# Fitting a Nanobody to a Helical Patch

An arginine projects from a helix of our target, offering a partner both a positive charge and a long stem to lie against. Nearby are small hydrophobic side chains, a histidine and several acidic residues. The target is a polymerase/histidinol phosphatase N-terminal domain-containing protein from Gemmataceae.

Target sequence: MKFDLHLHTSRHSPDSIMHPHELVRRAVEVGLDGIVITEHDYQWPDDELEELRALAPELVILSGIEVSGRDGDLLVYGATDATKLRRGMYWVDLCREAHAQGAATIAAHPNRWGQQFEGIYLSKHPELDGIEMLSNNMDDDLRRRAKDLRERYPQFACLGNSDGHEPEVVGIGFTEFQIPIRNNADLVRAIQGRFCEPKTRNRRATRC

Starting nanobody (VHH): EVQLVESGGGLVQAGGSLRLSCVASGISVRNSVLAWYRQPPGNERDWVATIHKENLSYADSVKGRFTVSRDNAKNTLYLQMNSLEPEDTATYYCWDFFEDIWGQGTLVTVSS

Backbone model:
């Protein structure tokens, strides 16, 4: 199944110009099997997602959160109470809270904006489940450094996403899951079990 | 040219019923994903119901009271509204997902 798991909409992310309806339309057009909406510091409630699910019943639509952490941005999937995942928290505390809720934790675009990812990881030991290997906001240098991290830390789950803020980039990077994903519990199991492979549309996939 | 035209709105007493129509031109309601939205006075548009093939979906606030349907021969979308309450007062819009086209709306006023 092909998923884009890093997406922002104009409804809840101030820097996005992509209406939620445009996101759903574009995801169907590019042939995704699922999307996960990950607003800045906000997780869509499941009843709000019903509007979008009604538009495209064959598209799996889930929500997660991109937390503006002290160490960097953290993608959290499967949180049951995202209000406990507050902006400005350190990754060690965010990961502990997310895991207490049965959620998975992914470092968004590692090393972006001068982040010293490996220094943080080795000194603070955040319980990360994995890293984002590629997105529209990762240039060739960041993608190469993420590949090096994956080789050095083969235990990481590796995701491919778009970090989409506009319709044109939806699904330009995606994750191919080797198991069926129907809900957040399936998604967490797939990430933590390493049943994921990052890919680009019409490009050679980066191995996870 | 795609157009959607709503009709059937009006004033109705609480507990009453009303049926809205949305006549489509330039698209086929059979092959479309069509929805009803409503905008209460001074508020944002809220989703009401969607029809996609055999799938009927409803907002929690209208489940069991409202029914969406279509007539492919008349190229028309319907919203049957039963057990109406004052909080159902709004302008009702039909919308086509693929073309991203709204109708002009029809006003429903539910008096207590």
């Amino acid at each position: 199944m092909k998923f884009d798991l890093h997406l922002h909409t104009s409804r809840h992310s101030p820097d996005s110009i992509m209406h939620p309806h445009e996101l759903v339309r574009r995801a169907v057009e590019v042939g995704l099997d699922g999307i996960v909406i990950t607003e800045h510091d906000y997780q869509w409630p499941d009843d709000e997602l019903e509007e979008l699910r009604a538009l495209a019943p064959e598209l799996v639509i889930l929500s997660g959160i991109e937390v503006s952490g002290r160490d960097g941005d953290l993608l959290v999937y499967g949180a049951t109470d995202a209000t406990k995942l507050r902006r400005g928290m350190y990754w060690v505390d965010l990961c502990r809270e997310a895991h207490a809720q049965g959620a998975a934790t992914i470092a968004a675009h590692p090393n972006r904006w001068g982040q010293q990812f490996e220094g943080i990881y080795l000194s603070k030991h955040p319980e990360l489940d994995g890293i984002e290997m590629l997105s529209n906001n990762m240039d060739d240098d960041l993608r190469r450094r993420a590949k090096d991290l994956r080789e050095r830390y083969p235990q990481f789950a590796c995701l491919g996403n778009s970090d989409g803020h506009e319709p044109e980039v939806v699904g330009i990077g995606f994750t191919e899951f080797q198991i069926p994903i129907r809900n957040n519990a399936d998604l967490v199991r797939a990430i933590q079990g390493r049943f994921c492979e990052p890919k680009t549309r019409n490009r050679r996939a980066t191995r996870c | 040219e795609v157009q959607l035209v709503e009709s059937g709105g009006g004033l109705v007493q609480a507990g009453g019923s009303l049926r809205l129509s949305c006549v489509a031109s330039g698209i086929s309601v059979r092959n479309s994903v069509l929805a009803w939205y409503r905008q209460p006075p001074g508020n944002e548009r809220d989703w009401v119901a969607t029809i996609h093939k055999e799938n009927l979906s409803y907002a929690d606030s209208v489940k069991g009271r409202f029914t969406v349907s279509r007539d492919n021969a008349k190229n028309t979308l319907y919203l049957q509204m039963n057990s109406l309450e004052p909080e159902d007062t709004a302008t009702y819009y039909c919308w086509d997902f693929f073309e991203d086209i709204w109708g002009q709306g029809t006003l429903v006023t539910v008096s207590s």

Every structure and outcome here is an unverified prediction, computed rather than measured. Numbering runs sequentially along each chain, without an antibody scheme. Each candidate mutates the template, the best nanobody so far.

## The surface around the target's Leu55 and Arg25

The binder's Val33 rests on the target's Leu55, and its Asn55 grazes the target's Pro57. Its Phe97 covers the target's Val24, Arg25 and Leu55, with a backbone hydrogen bond to that arginine. What happens with Val33 to Ser, Asn55 to Tyr and Phe97 to Ile?

Result: The mutations are predicted to diminish binding, and no reliable pose emerges. Reduced hydrophobic cover on Leu55 is a plausible cause.

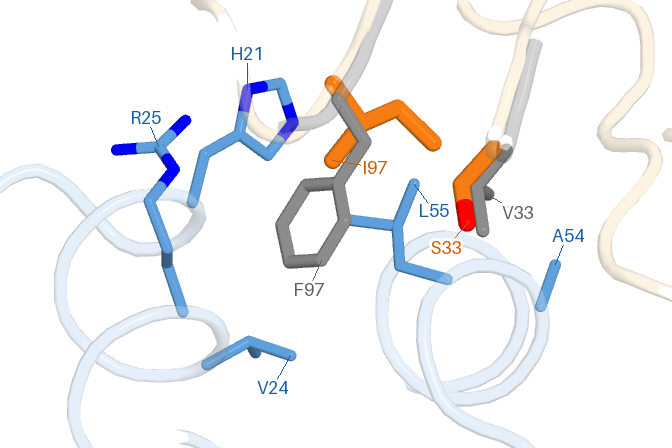
Phe97 to Ile and Val33 to Ser on the template's pose near target Arg25 and Leu55, with old side chains gray, new ones orange and target residues blue. Here and below, any dashes link polar atoms that lie close in one sampled model; a bond that most other predictions lack is treated as absent in the text.

The binder's Trp95 lies against the target's His21 and Leu55. What does Trp95 to Gln do?

Result: This mutation is predicted to diminish binding. Placement becomes uncertain, probably because a flexible amide cannot replace the broad indole surface.

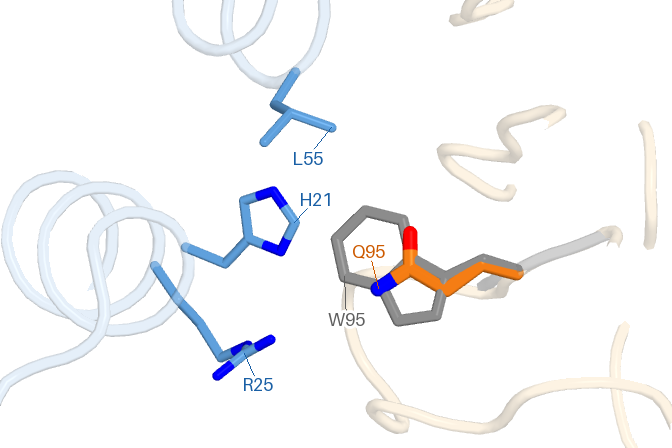
Trp95 to Gln on the template's pose, beside target His21 and Leu55.

The binder's Asp100 forms a salt bridge with the target's Arg25, which Phe97 also touches. How about Asn55 to Leu, Phe97 to Leu and Asp100 to Asn?

Result: Diminished binding is predicted, without a dependable pose. Losing both a ring and a negative charge beside the arginine may be responsible.

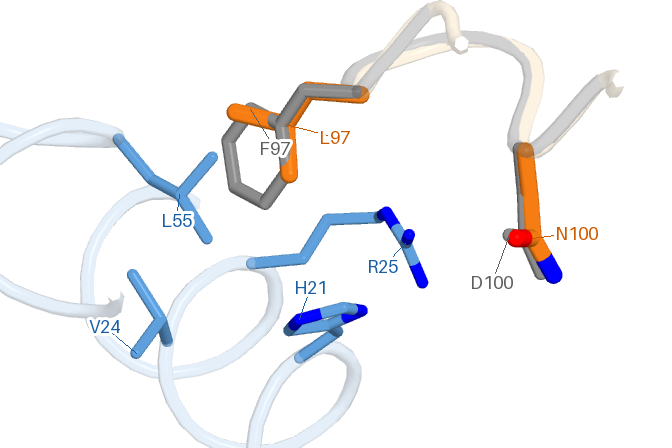
Phe97 to Leu and Asp100 to Asn on the template's pose, around target Arg25.

What if the only mutation is Phe97 to Asn, replacing the ring over the target's Val24, Arg25 and Leu55?

Result: It is predicted to diminish binding, and the complex is poorly defined. A short polar side chain likely suits this largely hydrocarbon surface badly.

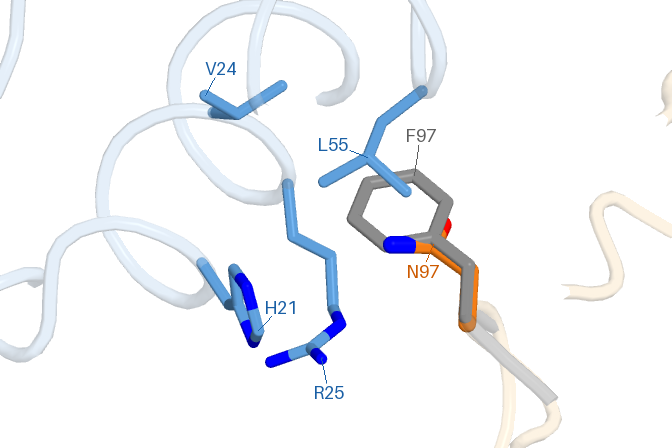
Phe97 to Asn on the template's pose, facing target Val24, Arg25 and Leu55.

The binder's Ser57 touches the target's Ala54. What comes of Ser57 to Glu, combined with Asn55 to Arg near target Pro57 and Phe97 to Tyr over target Leu55?

Result: The combination is predicted to diminish binding, so the starting design remains the template. Without a trustworthy pose, contacts cannot tell us why.

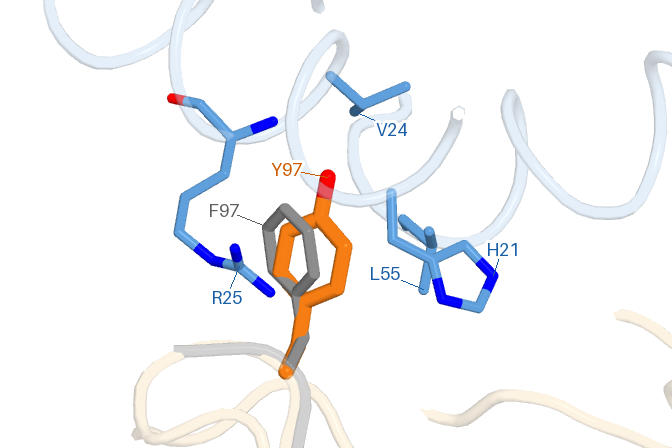
Phe97 to Tyr on the template's pose, near target Val24, Arg25 and Leu55.

## CDR2 and the end of a target helix

The binder's His52 leans on the target's Pro57, while its Asn31 and Lys53 make no lasting contact. What should we expect from Asn31 to Thr, His52 to Asn and Lys53 to Gly?

Result: These mutations are predicted to boost binding, and all enter the template. Asn52 hydrogen-bonds to the backbone of the target's Ala54 and Leu55. Helix ends often leave backbone groups free for an amide to meet, making this the likeliest explanation, though the other mutations may contribute.

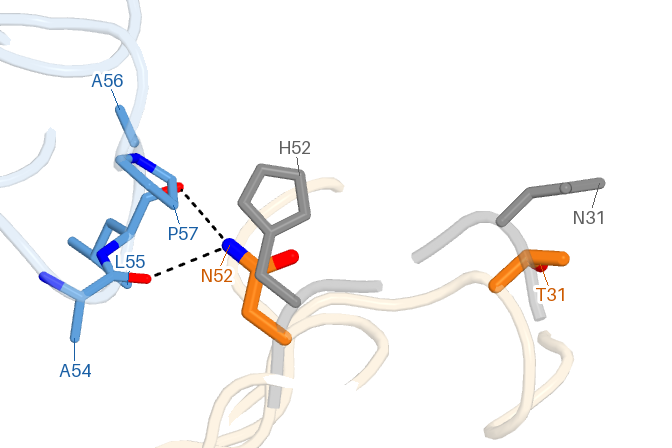
His52 to Asn and Asn31 to Thr, with target Ala54 through Pro57.

Besides those Asn52 bonds, the binder's Ser57 now brushes target Ala54, and its Phe98 skims target Arg25. Where do Asn52 to Gly, Ser57 to Ala and Phe98 to His take us?

Result: They are predicted to diminish binding sharply, leaving no clear pose. Glycine has no side chain to reach the target's backbone, which may explain much of the loss.

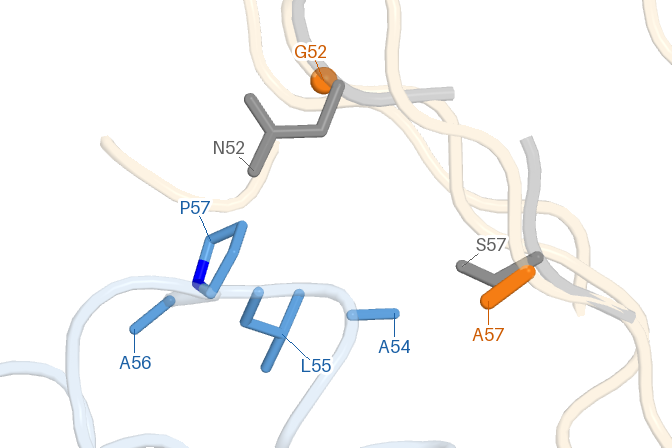
Asn52 to Gly and Ser57 to Ala on the template's pose, by target Ala54 and Leu55.

## CDR3 and CDR2 across the site

The binder's Phe97 still covers the target's Val24, Arg25 and Leu55. What does Phe97 to Tyr do by itself?

Result: It is predicted to boost binding and joins the template. Tyr97 keeps the backbone bond and the packing against Arg25 and Leu55, but loses touch with Val24. These contacts do not explain the gain. Evidently a mutation can fare differently alone than in a group on another template.

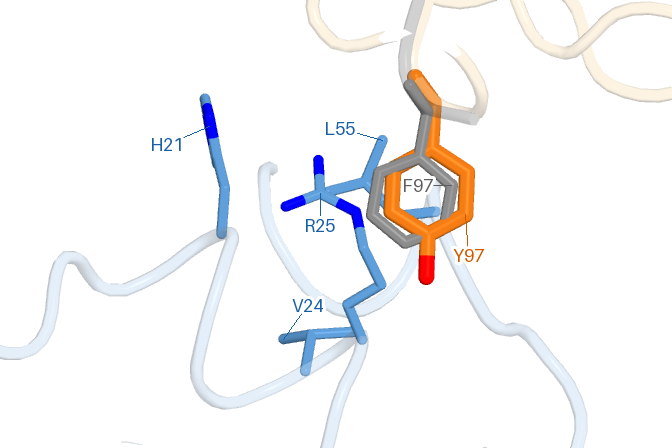
Phe97 to Tyr among target Val24, Arg25 and Leu55.

Back at the backbone bonds to target Ala54 and Leu55, what about Asn52 to Arg?

Result: Greatly diminished binding is predicted, and the docking is uncertain. Arginine can donate hydrogen bonds too, but is probably too long for this spacing.

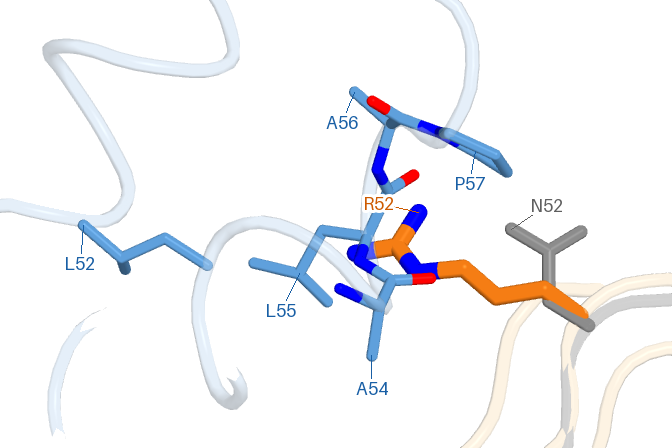
Asn52 to Arg on the template's pose, near target Ala54, Leu55 and Pro57.

The binder's Thr50 sits against target Ala54, which Ser57 grazes. Its Asp100 touches target Arg25, currently without a salt bridge. How do Thr50 to Ile, Ser57 to Ala and Asp100 to Asn fare?

Result: Together they are predicted to diminish binding severely. No convincing pose remains; crowding at Ala54 and lost attraction to Arg25 are both possible causes.

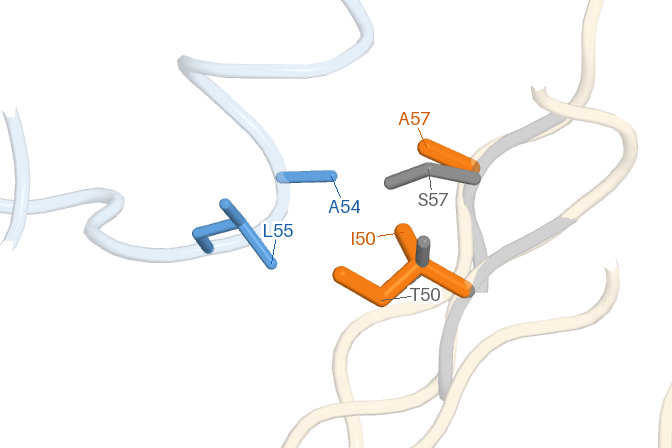
Thr50 to Ile and Ser57 to Ala on the template's pose, beside target Ala54 and Leu55.

Neither Arg30 nor Phe98 of the template holds a steady contact, while its Tyr97 lies on target Arg25 and Leu55. What follows from Arg30 to Ser, Tyr97 to Phe and Phe98 to Trp?

Result: The mutations are predicted to boost binding greatly, and this candidate becomes the template. Phe97 regains target Val24, and Trp98 spreads over target Arg25, Val28 and Glu29. The larger ring probably helps by extending the interface along the helix, although its effect is not isolated.

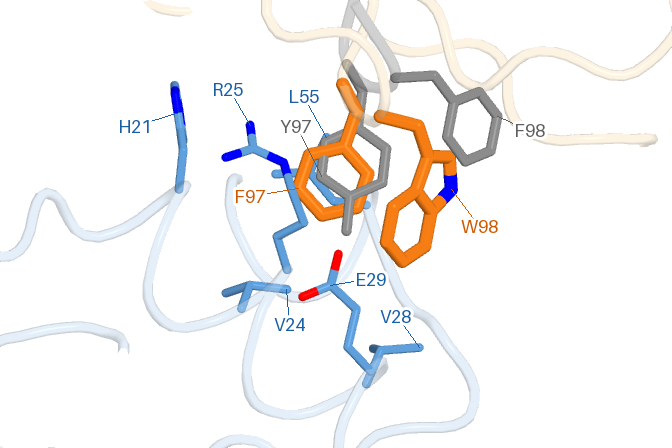
Tyr97 to Phe and Phe98 to Trp, with target Val24, Arg25, Val28 and Glu29.

The binder's Asp100 again forms its salt bridge to target Arg25, alongside Phe97, while Asn52 holds the target's backbone. What would you predict for Asn52 to Ser, Phe97 to Ile and Asp100 to Leu?

Result: This set is predicted to diminish binding steeply, with no reliable placement. It removes an amide, a ring and a charge, any of which could matter.

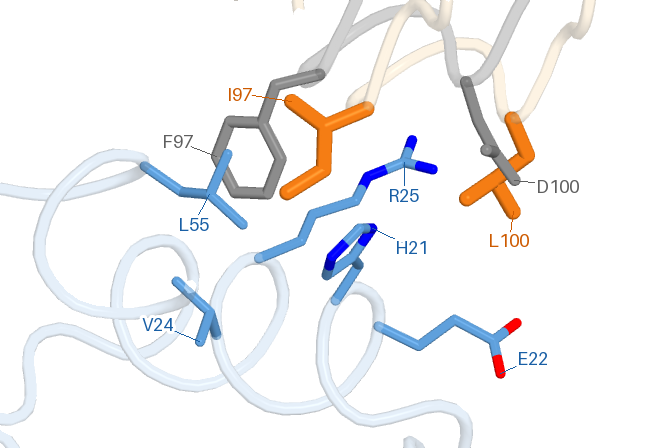
Phe97 to Ile and Asp100 to Leu, near target Val24, Arg25 and Leu55.

Consider the same backbone bonds and salt bridge, plus the binder's Asn55, just touching target Pro57. What about Asn52 to Gly, Asn55 to Gln and Asp100 to Ser?

Result: The prediction is for strongly diminished binding. Gln55 settles against Pro57, but Gly52 loses contact, Ser100 scarcely reaches Arg25, and Trp98 leaves target Glu29. The added packing apparently cannot repay these losses.

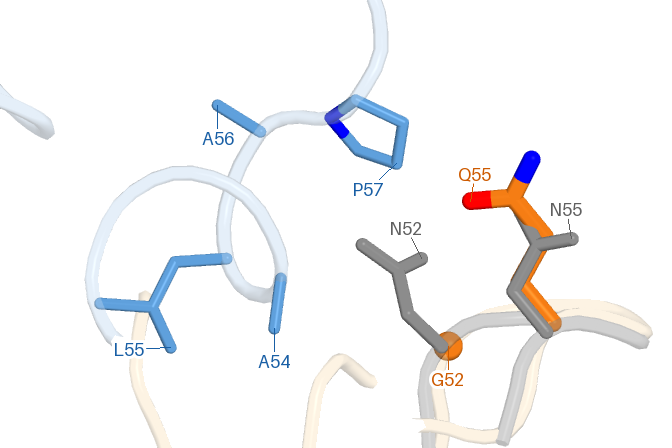
Asn52 to Gly and Asn55 to Gln, along target Ala54 through Pro57.

## The centre and rim of the patch

The binder's Val33 meets target Leu55, its Ser57 skims target Ala54, and its Glu99 has no regular partner. What do Val33 to Thr, Ser57 to Tyr and Glu99 to Asn change?

Result: They are predicted to leave binding about the same, and the template stays. Thr33, shaped like valine, still meets Leu55. Tyr57 and Asn52 gain packing on target Ala54 and Pro57, respectively, while Trp98 loses target Glu29, so small effects may cancel.

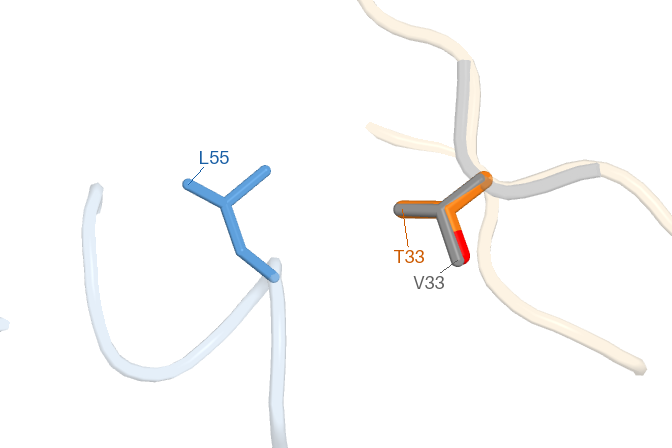
Val33 to Thr beside target Leu55.

The binder's Trp98 spans target Arg25, Val28 and Glu29, whereas its Gly53 and Leu56 make no persistent contact. How does a candidate with Gly53 to Lys, Leu56 to Ile and Trp98 to Phe compare?

Result: Its mutations are predicted to diminish binding greatly. Phe98 only grazes Arg25, and Asn52 trades its bond to target Ala54 for packing on Pro57. The smaller ring is a likely cause, though a shift in CDR2 may share the blame.

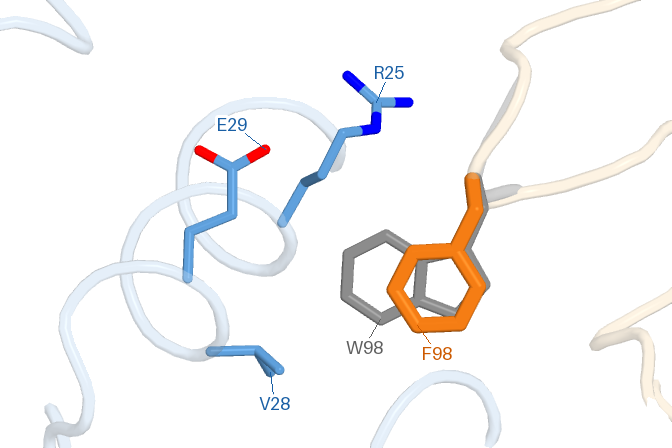
Trp98 to Phe, facing target Arg25, Val28 and Glu29.

The binder's Asn52 bonds to the target's helix end, Ser57 brushes target Ala54, and Phe97 covers target Val24, Arg25 and Leu55. What happens with Asn52 to Lys, Ser57 to Arg and Phe97 to Leu?

Result: Sharply diminished binding is predicted, and the pose is unresolved. Long cationic side chains may fit the helix end poorly, and leucine lacks the ring's flat face.

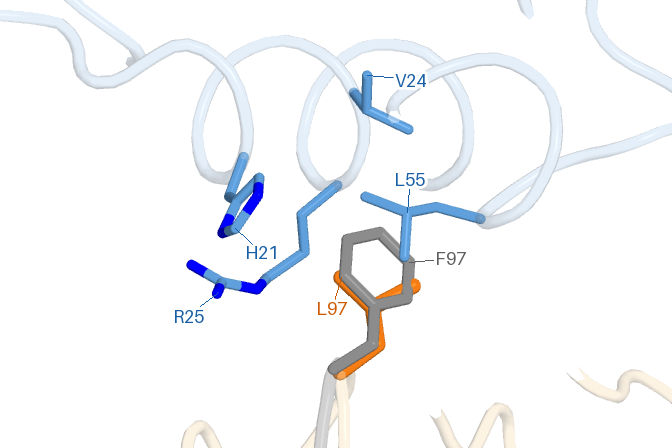
Phe97 to Leu on the template's pose, near target Val24, Arg25 and Leu55.

## The whole interface

The best design carries Arg30 to Ser, Asn31 to Thr, His52 to Asn, Lys53 to Gly and Phe98 to Trp. Together these are predicted to boost binding far beyond the start, with a confidently modelled interface.

Final sequence: EVQLVESGGGLVQAGGSLRLSCVASGISVSTSVLAWYRQPPGNERDWVATINGENLSYADSVKGRFTVSRDNAKNTLYLQMNSLEPEDTATYYCWDFWEDIWGQGTLVTVSS

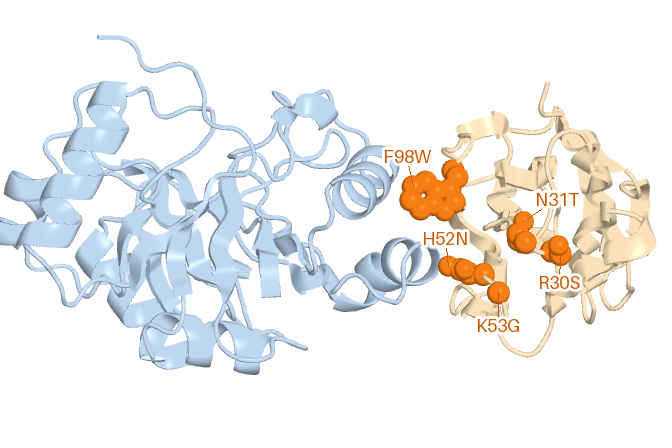
The final complex, with the target pale blue, the binder pale orange and side chains that differ from the start as orange spheres.

So what does this target want? The predictions favor an aromatic CDR3: Trp95 against the target's His21 and Leu55, Phe or Tyr at 97 over its Arg25 and Leu55, and Trp98 reaching its Val28 and Glu29. Tyr97 is untested alongside Trp98. They also favor a short amide, Asn52, at the backbone of target Ala54 and Leu55, and probably an acid at 100 beside Arg25, though Asp100 is never mutated alone.

The binder's Val33 and Thr50 add compact packing. Its framework residues Tyr37, bonded to target His21 and Glu51, and Trp47, against target Glu50 and Glu51, complete the interface but are never varied.

The clearest things to avoid are small amides in place of the rings at 95 and 97, and arginine at 52. Grouped mutations also argue, less directly, against aliphatic side chains at 97, a smaller ring at 98, and Gly, Ser or Lys at 52.